Interviewer: The target is a DUF3291 domain-containing protein from Alphaproteobacteria: MTAMKQPEGHHLAQFNWATLRYDVKDPRVAEFTRNIARMNALAERIPGFIWRHLDDPKQLRRLAHTGTFKRTPRFTTTLSVWRDFEALETFAFKTIHKRFYDKRAEWFEPHEGAYHVLWWVPEGHRPTIPEAVERAEHLLSQGDTAAAFGWRYLSG

The starting design is a 65-residue minibinder: PYPFDPSELSDEQLEIALNLMEELFDAMLEEAKKQGKKPSDLGDTFEDMFKKFERIMNEYLKGQQ

Where do they meet?

Designer: At a largely helical site, where the target's hydrophobic Leu42, Ile96 and Phe100 lie among Arg38, Arg45 and Arg99. The binder's first helix makes most contacts, helped by its opening loop and second helix. All structures and outcomes here are computed estimates, and none has been measured.

Interviewer: Does the binder with phenylalanine 25 to tyrosine and phenylalanine 46 to methionine bind less well than the start?

Designer: Yes, less well by prediction, so the start remains our reference. Phe25 lies against target Leu42 and Arg45, and Phe46 against target Pro47 and Thr90. The variant cannot be placed reliably, and neither change can be singled out.

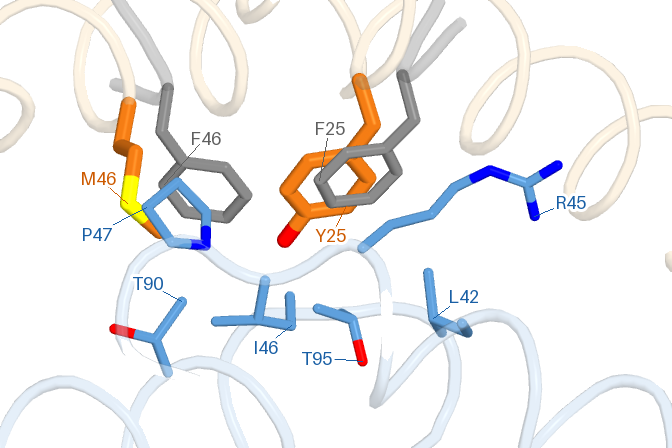
Phenylalanine 25 to tyrosine and phenylalanine 46 to methionine near target Leu42 and Pro47, with old side chains gray, new ones orange and target residues blue. Each close-up shows one of several predicted models, with close polar atoms joined by dashes; a bond that most other predictions lack is treated as absent in the text.

Interviewer: Would glutamate 22 to methionine disrupt binding?

Designer: Yes, predicted binding suffers. Glu22 forms a salt bridge with target Arg38, which neutral methionine cannot do. That may matter in this design, though the variant's position is uncertain.

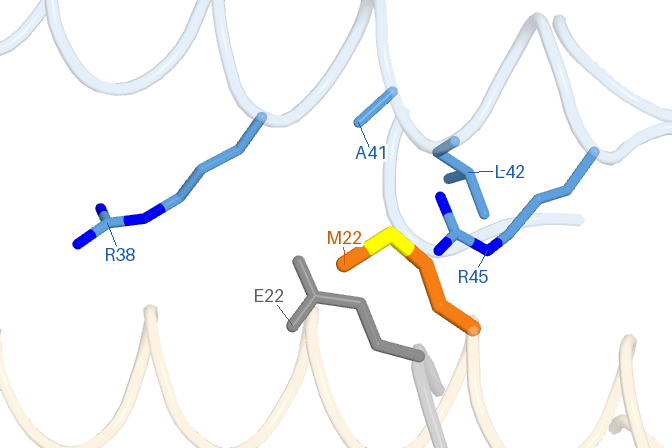
Glutamate 22 to methionine, with target Arg38, Leu42 and Arg45.

Interviewer: Hypothetically, would methionine 21 to glutamine make binding worse or better?

Designer: Better, as modelled, and it becomes the reference. This first-helix residue still touches target Thr95 and Ile96, but trades contact with target Leu42 for a hydrogen bond to the Ile96 backbone. The amide probably supplies a polar partner that methionine could not.

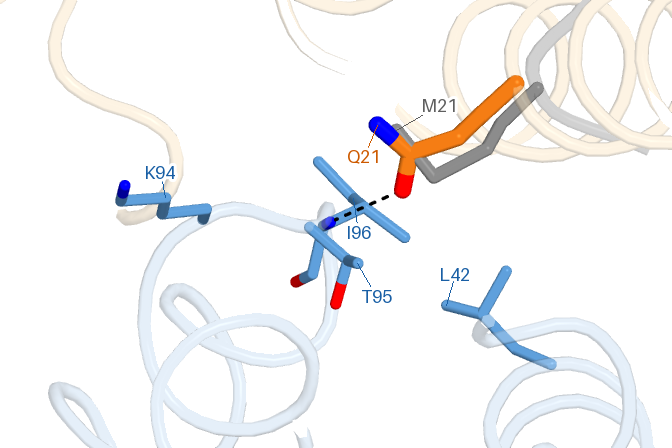
Methionine 21 to glutamine, with target Thr95 and Ile96.

Interviewer: Should I expect proline 6 to lysine with aspartate 26 to alanine to boost binding?

Designer: No, expect a steep decline. In the reference, Pro6 rests on target Arg99 and hydrogen-bonds to it through the backbone, while Asp26 pairs with target Arg45. Adding a positive charge and removing a negative one plausibly suits these arginines poorly, but no dependable structure emerges.

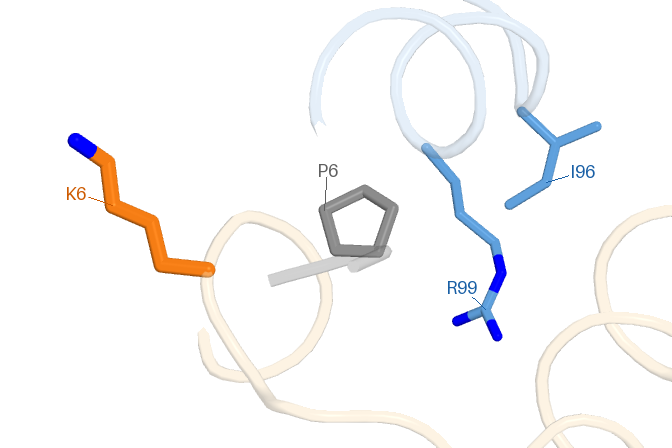
Proline 6 to lysine, overlaid on the earlier pose beside target Ile96 and Arg99.

Interviewer: Does the variant with leucine 9 to glutamate and leucine 14 to aspartate bind less well?

Designer: Yes, far less well in the prediction. Leu9's backbone bonds to target Arg99, and Leu14 sits against target Glu31, Ile96 and Arg99. Burying aspartate beside an isoleucine and another acid could be costly, although the changes come together and the variant's placement is unresolved.

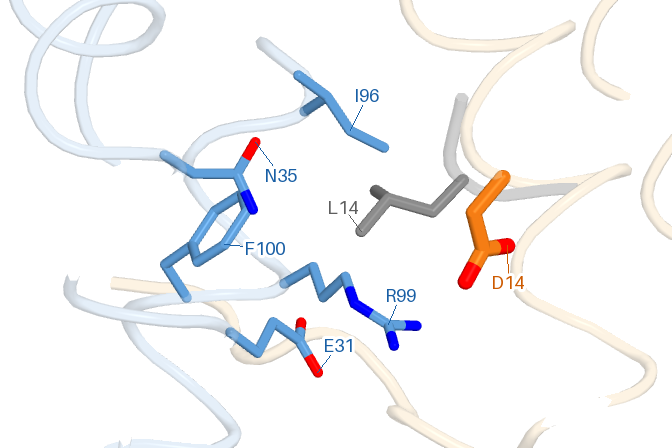
Leucine 14 to aspartate, overlaid on the earlier pose beside target Glu31 and Ile96.

Interviewer: Would tyrosine 2 to methionine with phenylalanine 50 to leucine disrupt binding?

Designer: No, it enhances predicted binding, and both are kept. Tyr2 has no lasting contact, whereas Met2 reaches target Lys94 and Thr95. On the second helix, Leu50 keeps target Lys94 but gives up Thr90 and Thr95. The loop may take over surface that the ring vacates.

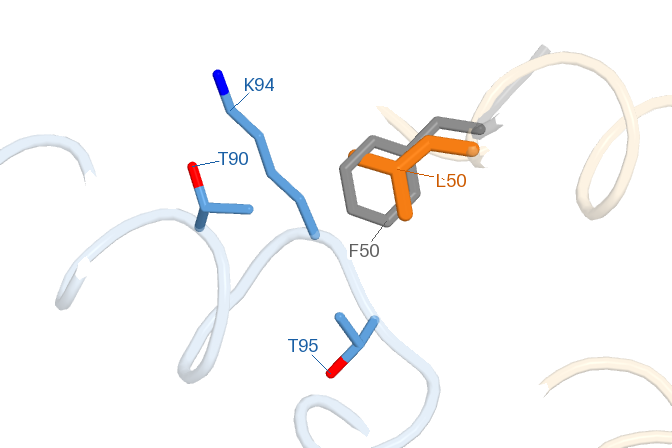
Phenylalanine 50 to leucine, with target Thr90, Lys94 and Thr95.

Interviewer: Would leucine 14 to phenylalanine, glutamate 22 to methionine and phenylalanine 25 to leucine make binding worse or better?

Designer: Better, by computation, giving a new reference. Phe14 exchanges target Glu31 for Asn35, keeping Ile96, Arg99 and Phe100. Met22 gives up the salt bridge to lie on target Ala41, Leu42 and Arg45, while Leu25 touches only that arginine. Elsewhere, binder Asp11 pairs with target Arg99, though binder Met2 loses its contacts. Since Met22 alone was unfavorable, its surroundings seem to matter; perhaps the smaller Leu25 leaves it room.

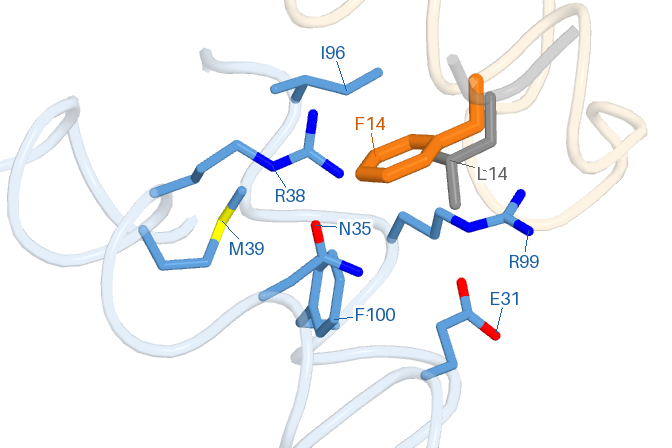
Leucine 14 to phenylalanine, with target Asn35, Ile96 and Phe100.

Interviewer: Should I expect leucine 25 to glutamate to boost binding?

Designer: No, expect a large drop. Glu25 still touches target Arg45 but forms no salt bridge, and binder Met22 and Met28 lose target Ala41 and Pro47, respectively. The charge probably sheds water without adequate compensation.

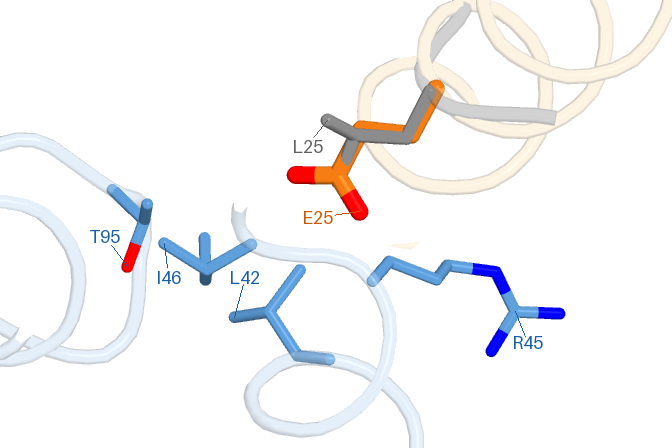
Leucine 25 to glutamate, with target Leu42 and Arg45.

Interviewer: Does reverting phenylalanine 14 to leucine, glutamine 21 to methionine and leucine 25 to phenylalanine weaken binding?

Designer: Yes, predicted binding is much weaker. The hydrogen bond to target Ile96 disappears, as does binder Asp11's salt bridge. Phe25 adds target Leu42 and Ile46, so broader contact at one position is no guarantee.

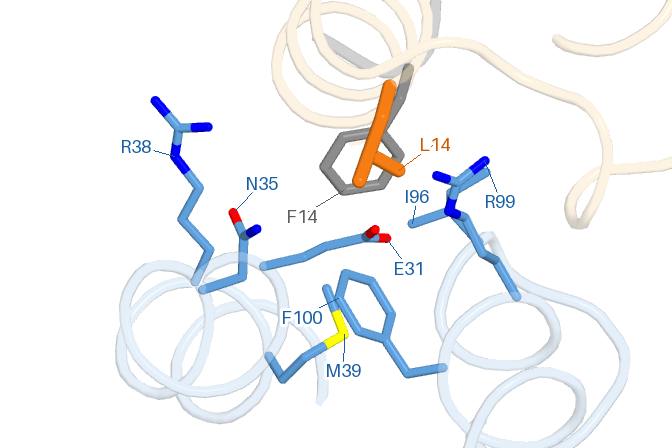
Phenylalanine 14 to leucine, with target Glu31, Ile96 and Phe100.

Interviewer: Would methionine 22 to glutamate with phenylalanine 46 to methionine disrupt binding?

Designer: No, modelled binding looks undisturbed, and the reference stays. Glu22 regains the salt bridge to target Arg38, perhaps offsetting its lost packing. Met46 lets go of target Ile46 but holds Pro47 and Thr90.

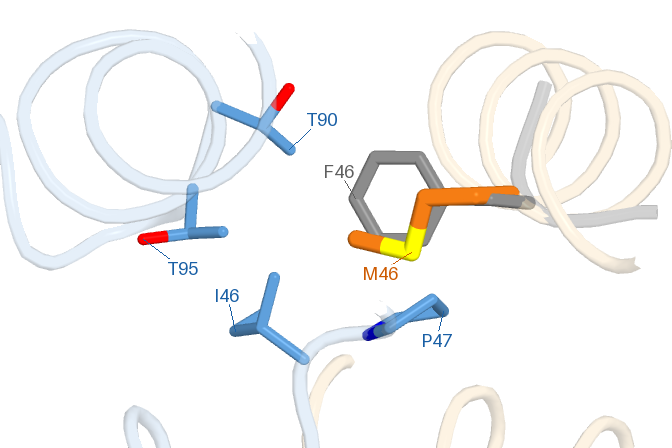
Phenylalanine 46 to methionine, with target Ile46, Pro47 and Thr90.

Interviewer: Would glutamine 21 to methionine, methionine 22 to glutamate and glutamine 35 to asparagine be worse or better?

Designer: Worse, in the prediction. Binder position 35 makes no steady contact either way, and Glu22 again pairs with target Arg38, as it did harmlessly last round. That points to Gln21's lost bond to the target backbone, without isolating it.

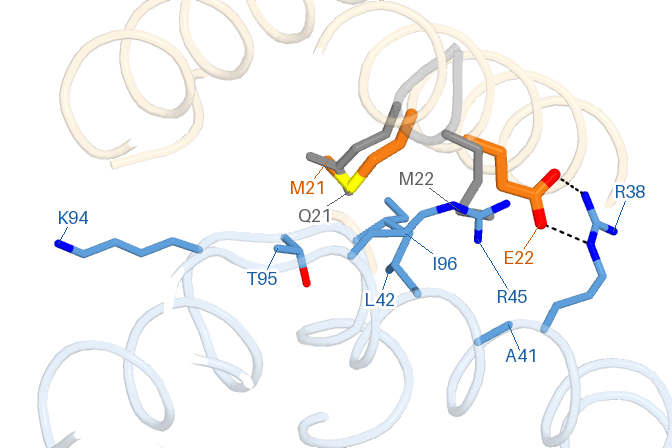
Glutamine 21 to methionine and methionine 22 to glutamate, with target Arg38 and Ile96.

Interviewer: Should I expect a boost from proline 1 to glutamine with leucine 18 to phenylalanine?

Designer: Yes, a boost is predicted, and this becomes the reference. Neither residue at position 1 settles on the target. Phe18 keeps target Arg38 and Met39 while losing Ile96, and binder Met2 regains target Lys94 and Thr95. A ring may cover the long arginine and methionine side chains better, but the contacts leave the cause open.

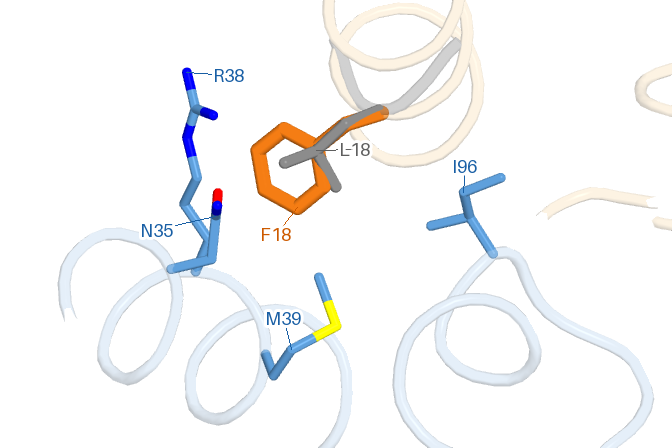
Leucine 18 to phenylalanine, with target Arg38 and Met39.

Interviewer: Does the variant with phenylalanine 14 to tryptophan, leucine 29 to tyrosine and leucine 50 to methionine bind less well?

Designer: Yes, less well as computed. Trp14 adds target Met39 and a hydrogen bond to the Ile96 backbone, Tyr29 bonds to the backbone of target Arg45, and position 50 stays marginal. Binder Ser7, Ala17 and Asp26 lose packing, so the bulkier residues may unsettle the fit.

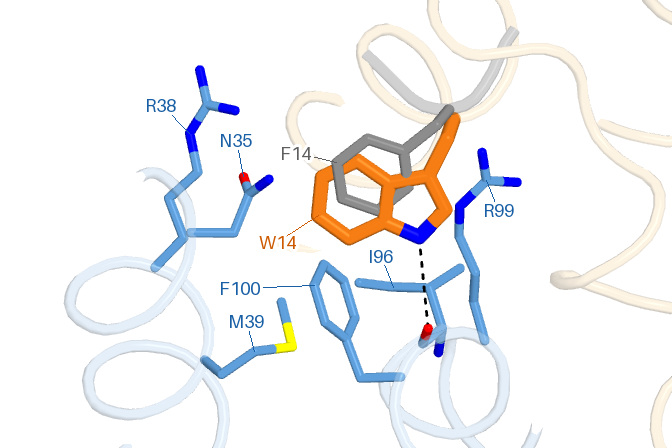
Phenylalanine 14 to tryptophan, with target Met39 and Ile96.

Interviewer: Would aspartate 26 to asparagine disrupt binding?

Designer: Yes, disruption is predicted. Asp26 lies against target Arg45 in a salt bridge, whereas Asn26 has no stable contact and the binder sits differently. With their shapes so similar, charge is the likely reason.

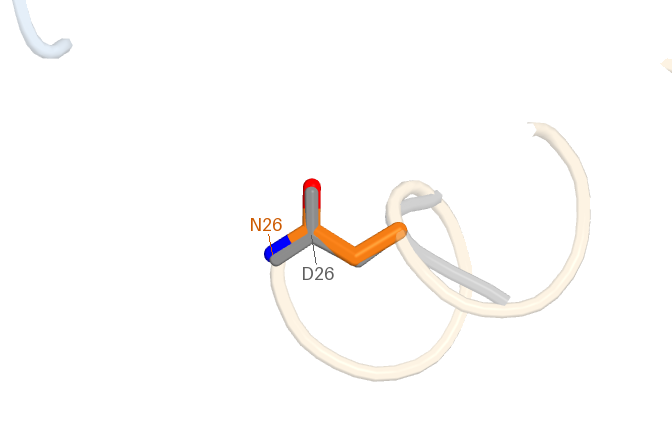
Aspartate 26 to asparagine, with the old binder overlaid on the new pose.

Interviewer: Would serine 7 to alanine, glutamine 35 to glutamate and phenylalanine 46 to methionine make binding worse or better?

Designer: Neither, by prediction, so none is kept. Ala7 touches target Lys103 as serine does, and binder position 35 stays uninvolved. Met46 loses target Ile46, which binder Leu25 picks up, possibly compensating.

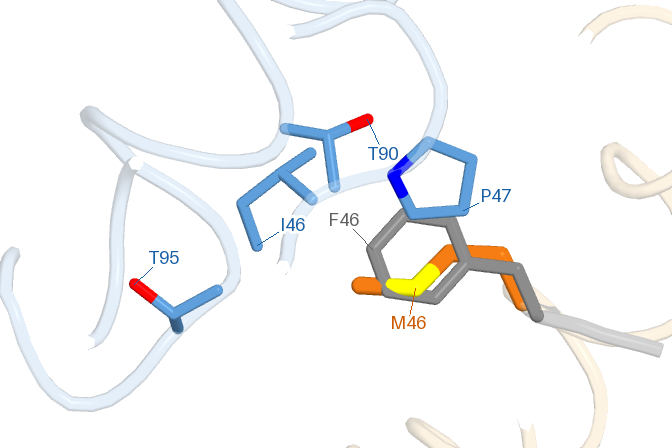
Phenylalanine 46 to methionine, beside target Ile46, Pro47 and Thr90.

Interviewer: Should I expect serine 7 to alanine, leucine 29 to tyrosine and proline 39 to glutamate to boost binding?

Designer: No, expect no real change. Ala7 keeps target Lys103, while Tyr29 and Glu39 gain hydrogen bonds to the target backbone at Arg45 and Gly48. Binder Asp26 and Met28 lose packing, which may cancel any gain.

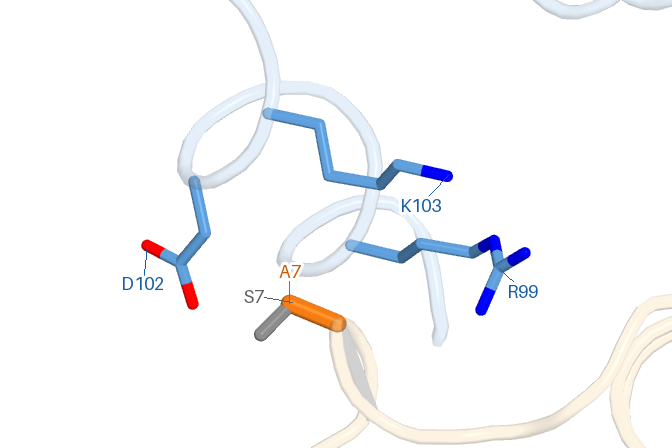
Serine 7 to alanine, with target Arg99, Asp102 and Lys103.

Interviewer: Which design comes out best overall?

Designer: The reference from the round that introduces Gln1 and Phe18, also carrying Met2, Phe14, Gln21, Met22, Leu25 and Leu50. It is predicted to bind far better than the start: QMPFDPSELSDEQFEIAFNLQMELLDAMLEEAKKQGKKPSDLGDTFEDMLKKFERIMNEYLKGQQ

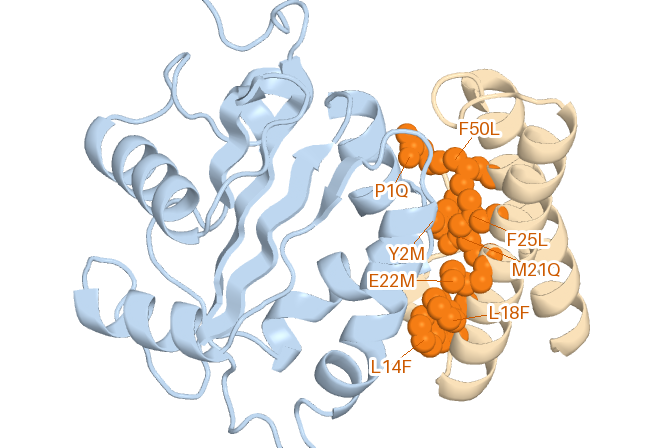
The final complex, with the target pale blue, the binder pale orange and side chains that differ from the start as orange spheres.

Interviewer: What does this target want from a binder?

Designer: The predictions favor a first helix with hydrophobic packing and well-placed polar groups. The clearest evidence supports glutamine at 21, bonding to the backbone of target Ile96, aspartate at 26, pairing with target Arg45, and leucine over glutamate at 25. Phenylalanines at 14 and 18, over target Phe100 and Met39, are favored in combination with other changes, as is Met2 with Leu50. The opening loop's backbone holds target Arg99, and binder positions 22 and 46 accept alternatives in some settings.

They argue against acids at 14 or 25, losing the charge at 26, and adding bulk merely to gain hydrogen bonds.